Minibinder substitutions against a GYD domain-containing protein

The target is a GYD domain-containing protein from the Terrabacteria group.

Target sequence: MLRPIPSAREGGTEMPVYVTLIKWTDQGRKAAADLPARVAQVDQRIQQAGGKVLGNYLTMGRFDQVAVIEVPDDETAAKLAIVVAGRGNATTETLRAFTMEEMKKLI

Starting binder sequence: EEVELTEEEFEEILEEVLEEAKKEYPDEFKDEIEKFLKAFKESGGKDIEKAMAAIADSIPDEDFDEFVDIVLDIFDKYAKKKKKKKKKKKQ

Every structure here is computed, and every statement about binding is inferred from those models rather than measured.

The first candidate carries E49Q+A56V+D61N+D76E, and its predicted affinity falls below that of the starting design, the initial reference. In the reference, binder Glu49 on helix 3 lies against target Ala81, Ile82 and Ala85 and hydrogen-bonds to Thr92. Binder Ala56 touches target Arg87, Asp61 forms a salt bridge with that arginine, and Asp76 sits near the like charge of target Glu75. Asn61 cannot keep the salt bridge and Glu76 retains the negative charge, but the candidate has no reliable pose and the cost cannot be assigned to one substitution.

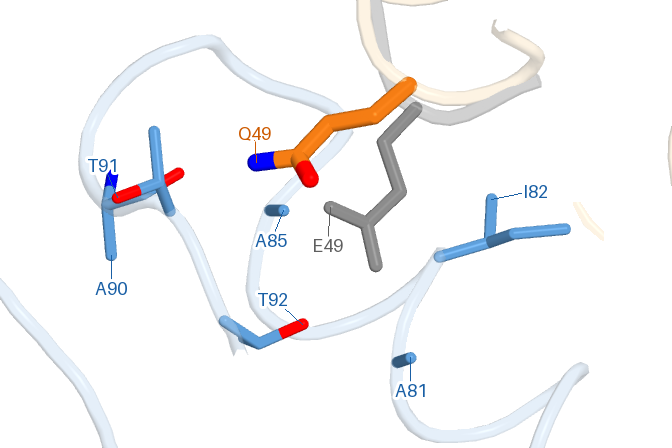
E49Q laid onto the earlier pose near target Ala81, Ile82, Ala85 and Thr92, with the old side chain gray, the new one orange and target residues blue. Dashes in these pictures mark polar contacts in a single prediction; the text counts only contacts that most of the models share.

Swapping in L72T is predicted to leave a weaker binder. Leu72, on binder helix 4, rests against target Lys79 and Ile82, and with threonine there the complex is no longer modelled with confidence. A shorter, partly polar side chain probably covers this patch of the target's helix less well.

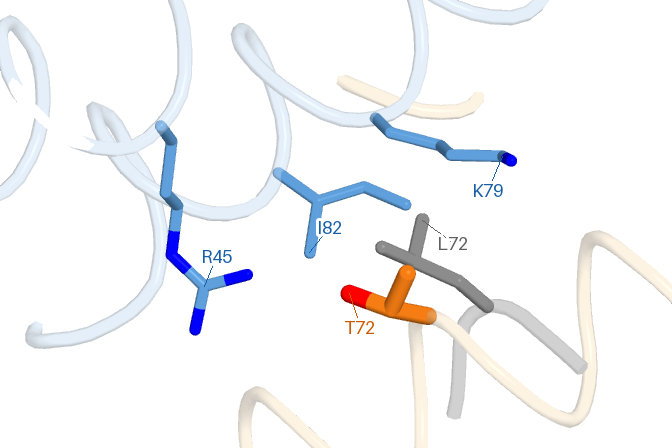
L72T beside target Arg45, Lys79 and Ile82.

In the models, E49Y+D69G appears unfavorable to binding. A bulky ring replaces the binder glutamate that reaches target Thr92, while glycine, which tends to destabilize helices, replaces a helix 4 aspartate with no steady target contact. Either could explain why no convincing pose emerges.

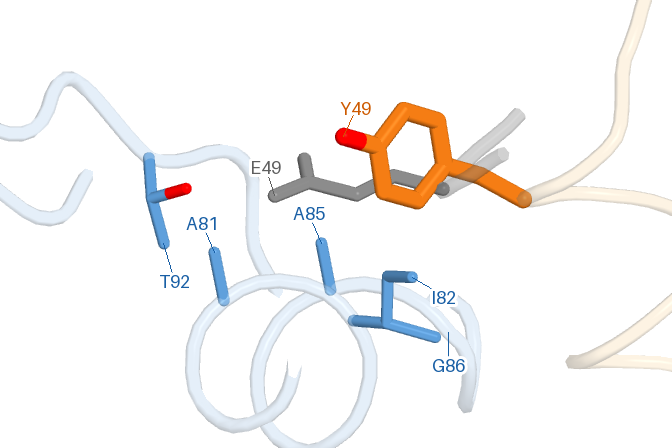
E49Y near target Ala81, Ile82, Ala85, Gly86 and Thr92.

With F64H, the binder's predicted hold on the target tightens greatly. Phe64, on helix 4, lies against target Gly86 and Arg87, where the target's helix gives way to a loop. Histidine keeps a flat ring against Arg87 and adds a hydrogen bond to its backbone, which suggests that this edge suits a ring with a polar atom.

The pose also shifts. Binder Glu49 leaves target Ala85, gains contact with Glu93 and hydrogen-bonds to both the side chain and backbone of Thr94. Binder Met52 loses target Gly86, and Asp61 loses its salt bridge to Arg87. The benefit may therefore come from the new seating as well as the histidine's own bond. This candidate becomes the reference.

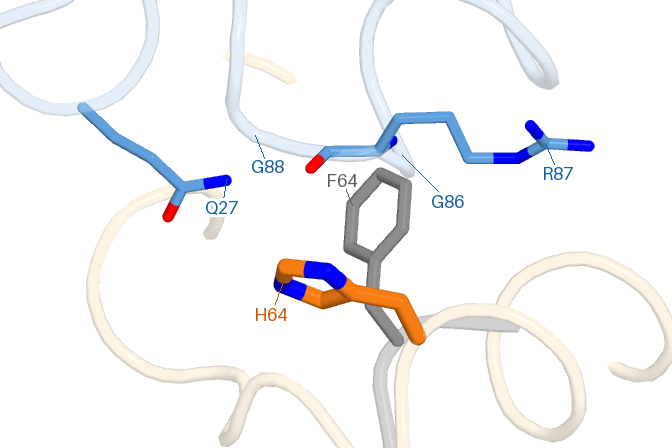
F64H, with the old binder laid onto the new pose, near target Gln27, Gly86, Arg87 and Gly88.

One would expect the V68L+F75L candidate to bind far more weakly than the reference. Both positions are on binder helix 4: Val68 meets target Val83 and Gly86, and Phe75 spreads across target Glu75, Ala78, Lys79 and Ile82. The candidate has no dependable pose. Losing the broad aromatic face is a plausible cause, although the pair does not separate the two effects.

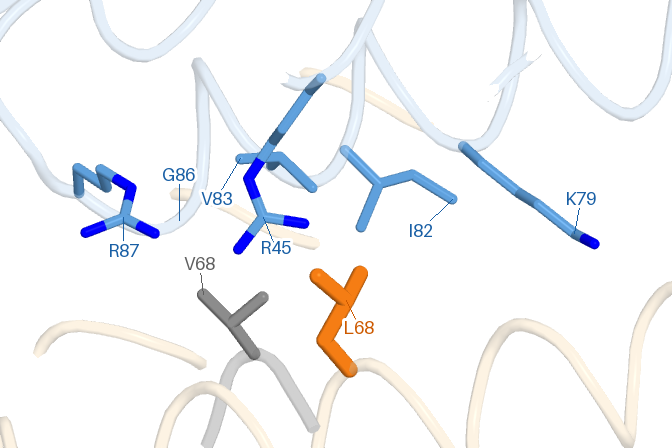
V68L among target Arg45, Lys79, Ile82, Val83, Gly86 and Arg87.

For F10L+F40W+A53G+H64F, computed affinity drops sharply. Binder Phe10 and Phe40, on helices 1 and 2, make no steady target contact, and Ala53 only grazes target Thr91. Restoring Phe64 removes the side chain that hydrogen-bonds to the backbone of target Arg87. The loss of a credible pose agrees with the value of His64, though the other substitutions could also disturb the binder's fold.

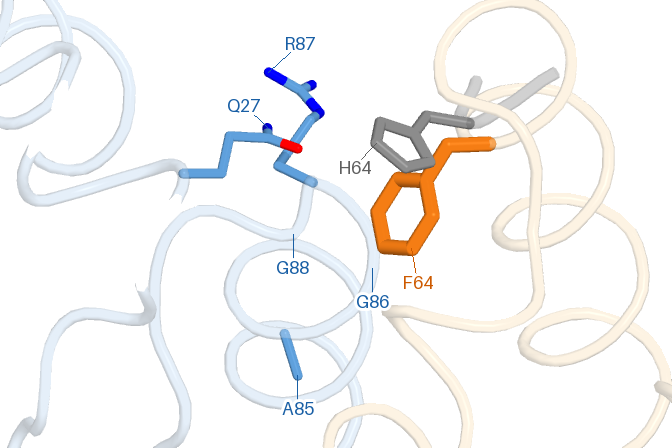
H64F laid onto the earlier pose near target Gln27, Ala85, Gly86, Arg87 and Gly88.

Introducing E49R+A53D is expected to make a much weaker binder. In the reference, binder Glu49 touches target Ala81 and the stretch from Thr92 to Thr94, hydrogen-bonding to both threonines. Arginine reverses its charge, and Asp53 puts an acid where alanine just brushes target Thr91. The models find no settled pose for the pair.

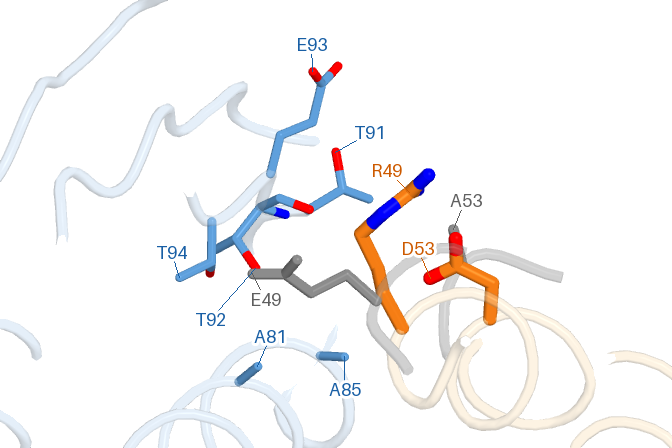
E49R+A53D near target Ala81, Ala85 and Thr91 through Thr94.

I48T seems inconsequential for predicted binding. Ile48, on binder helix 3, contacts target Ala78 and Ile82. Threonine keeps both and adds a hydrogen bond to the Ala78 backbone, while binder Met52 moves from target Ile82 to Gly86. The polar gain may offset a loss of nonpolar contact, and the reference keeps Ile48.

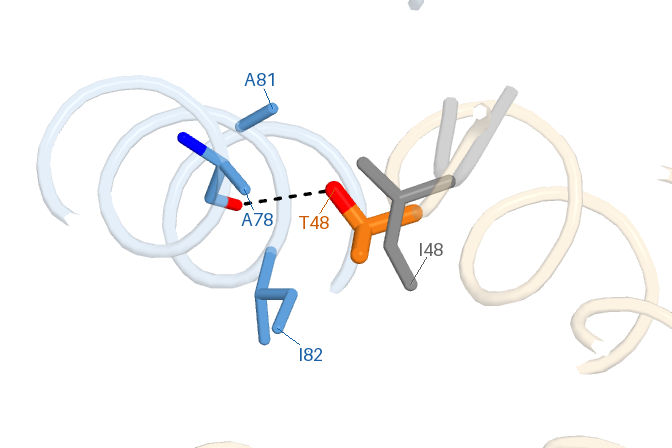
I48T beside target Ala78, Ala81 and Ile82.

With D65S, the modelled grip on the target is essentially unchanged. Asp65, on binder helix 4, forms a salt bridge with target Arg87, whereas serine makes no lasting contact. That ion pair apparently contributes little, perhaps because water competes for both charges. The reference stays as it is.

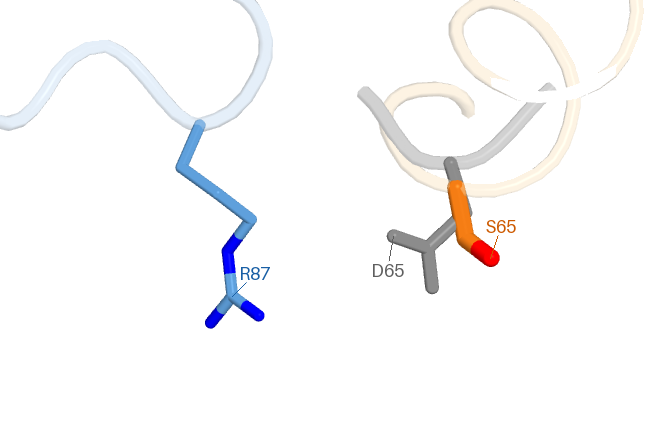
D65S near target Arg87.

The candidate with E49R alone is expected to bind much less tightly than the reference. It has no reliable pose, so arginine is enough to cause a large loss without Asp53. Binder Glu49 accepts hydrogen bonds from the target around Thr92 and Thr94, and a longer, positively charged donor is probably a poor fit in that space.

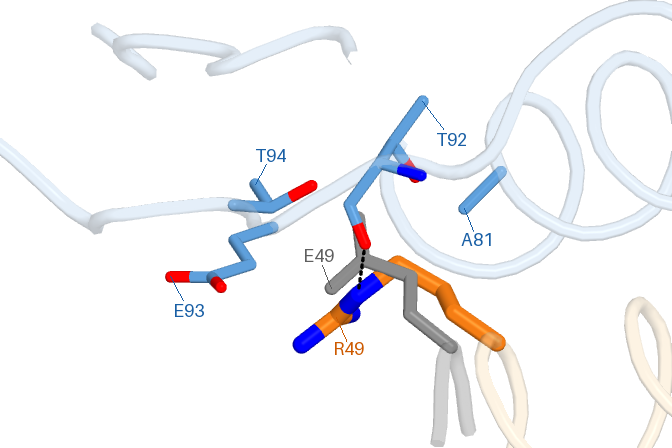
E49R near target Ala81, Thr92, Glu93 and Thr94.

The A56G+A79M candidate shows increased predicted affinity. Position 56, on binder helix 3, has no steady target contact as either alanine or glycine. On helix 4, Ala79 scarcely reaches target Glu75, while the longer methionine settles against it. That added contact is the likelier explanation, though neither substitution is tried alone. Both pass into the new reference.

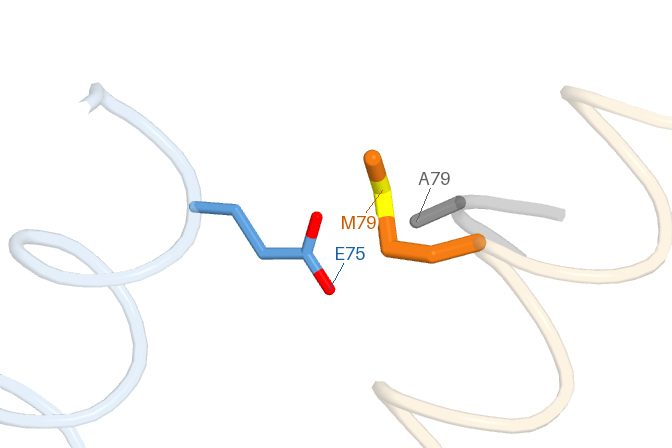
A79M beside target Glu75.

Swapping in E49R+V68I should leave a far weaker binder, according to the predictions. Arginine again displaces the binder glutamate bonded to target Thr92 and Thr94, and isoleucine enlarges the valine facing target Val83 and Gly86. No trustworthy pose results. Since E49R is already damaging alone, this says little about Ile68.

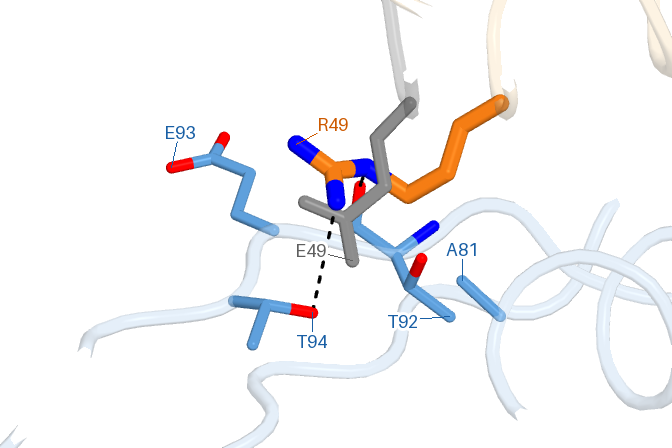
E49R beside target Ala81, Thr92, Glu93 and Thr94.

I48P+D57K+S58K+V68L appears favorable to predicted binding. On binder helix 3, Pro48 keeps contact with target Ile82 but gives up Ala78. Lys57 lightly brushes target Gln27 and Gly86 through Gly88, where aspartate had no steady contact, and position 58 remains off the target. On helix 4, Leu68 trades target Gly86 for Ile82 while keeping Val83. Elsewhere, binder Glu49 moves away from target Thr92 and Glu93 onto Ile82 and Ala85, and Met52 regains Gly86.

Closer nonpolar contact along the target's helix may explain the gain, but no single substitution can be credited. Leu68 is evidently acceptable here, which points toward F75L as the trouble in the earlier V68L+F75L pair, albeit in a different background. All four substitutions enter the reference.

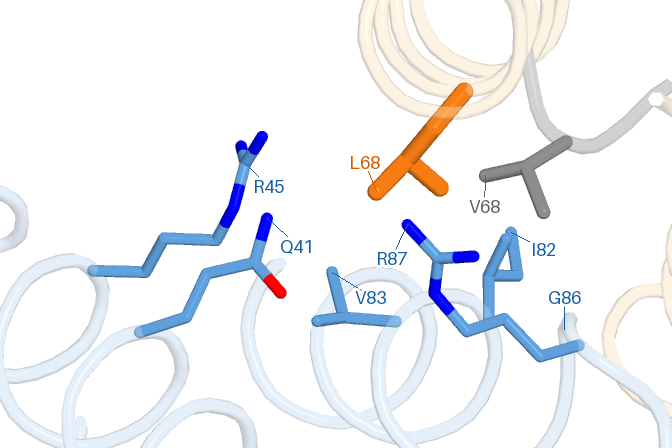
V68L among target Gln41, Arg45, Ile82, Val83, Gly86 and Arg87.

With P26G+E32Y, the predicted hold on the target loosens. Position 26 is in a binder loop and position 32 is on helix 2, and neither makes steady target contact before or after. The one interface change is that binder Glu49 loses target Ala85. The contacts do little to explain the result, and a more flexible loop is only a guess.

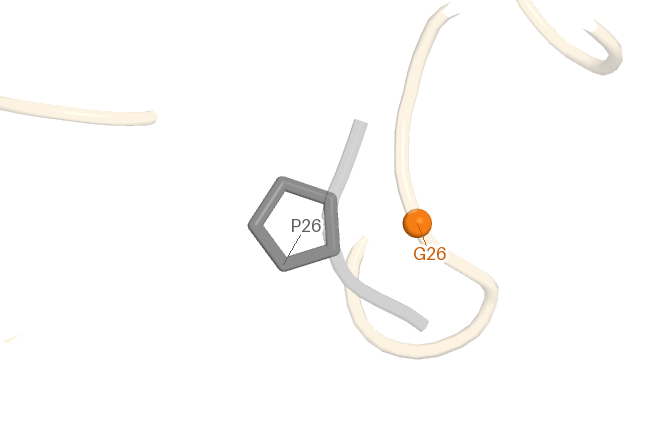
P26G, with no target residue close enough to be drawn.

One would expect E49T+K57Q+D61N+K83L to bind about as tightly as the reference. Binder Thr49 keeps target Ala81 and Ile82 but loses Ala85, and Gln57 lies against target Gly88 and hydrogen-bonds to its backbone. Asn61 gives up the salt bridge to target Arg87, present again in this reference, and Leu83 gives up the one from binder Lys83 to target Glu75. Binder Met52 shifts from target Ile82 to Ala85, and Leu68 from Ile82 and Val83 to Gly86. Gains and losses may cancel, but in this combination neither those salt bridges nor an acid at position 49 is essential. The reference is retained.

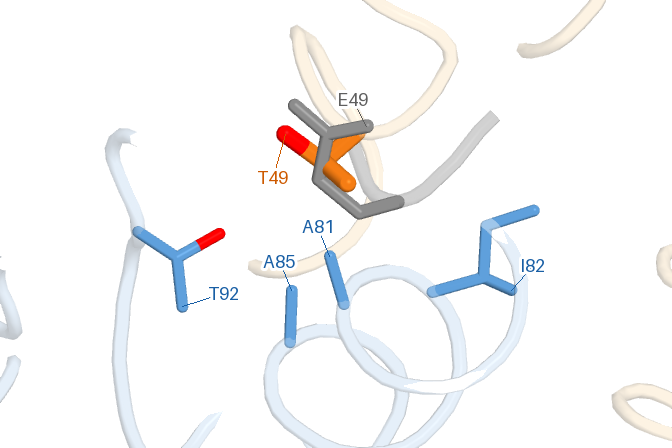
E49T near target Ala81, Ile82, Ala85 and Thr92.

For E15A+F29L+E49D+K77M, modelled affinity is greatly decreased. Binder positions 15, 29 and 77 have no steady target contact in either form. Asp49 keeps target Ala81 but exchanges Ile82 and Ala85 for Thr92, hydrogen-bonding to its side chain and backbone, and binder His64 picks up target Gly86. The new hydrogen bonds do not rescue the candidate. The cost could lie in the lost nonpolar contact or within the binder itself, for example where Phe29 shrinks to leucine.

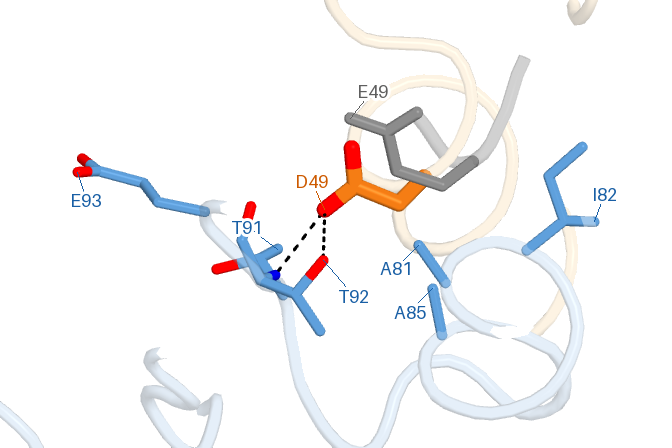
E49D near target Ala81, Ile82, Ala85, Thr91, Thr92 and Glu93.

Introducing F75Q is predicted to leave a much weaker binder. Binder Phe75 covers target Ala78, Lys79 and Ile82, and glutamine in its place yields no dependable pose. Together with the earlier loss for the pair containing F75L, this suggests that the patch needs a broad nonpolar surface such as an aromatic ring provides.

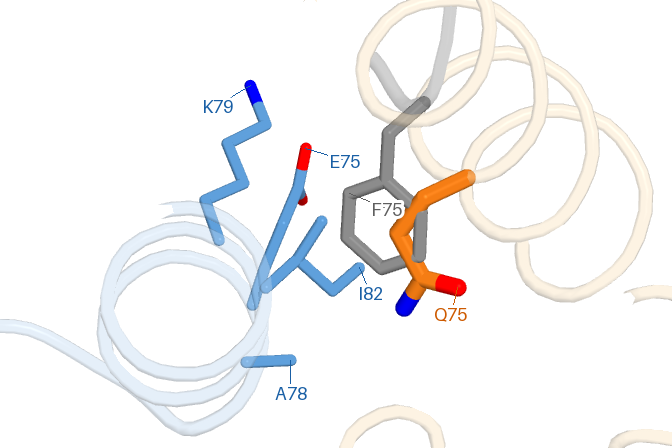
F75Q beside target Glu75, Ala78, Lys79 and Ile82.

The best design overall combines F64H, A56G+A79M and I48P+D57K+S58K+V68L. It has a confidently modelled interface and is predicted to bind far better than the starting design.

Final binder sequence: EEVELTEEEFEEILEEVLEEAKKEYPDEFKDEIEKFLKAFKESGGKDPEKAMAAIGKKIPDEDHDEFLDIVLDIFDKYMKKKKKKKKKKKQ

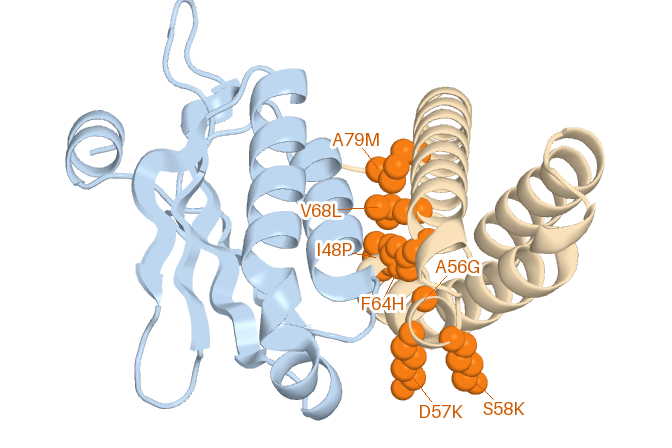
The whole final complex, with the target pale blue, the binder pale orange and the side chains that differ from the start as orange spheres.

The predictions favor a binder that uses helices 3 and 4 to cover the target's helix from Glu75 to Gly86. Target Ile82 is the center, met by binder Pro48, Glu49, Met52, Leu68, Leu72 and Phe75. The clearest preferences are leucine over threonine at binder position 72, an aromatic ring at 75, and histidine at 64, where it lies against target Arg87 and, when first introduced, hydrogen-bonds to its backbone. Leu68 against target Ile82 and Val83, and Met79 against target Glu75, are supported only as parts of favorable combinations. Position 48 is permissive, and position 49 takes glutamate or, in one combination, threonine.

Around this core, binder Asp61 and Asp65 pair with target Arg87, Asp69 with Arg45, Asp76 with Lys79, and Lys83 with Glu75. The bridges from positions 61, 65 and 83 can be lost with little net predicted cost in the settings tried. The models argue against arginine at binder position 49, a return to phenylalanine at 64, and smaller polar side chains at 72 or 75. They also call for care with substitutions away from the interface, and give no reason to treat an added hydrogen bond as a gain in itself.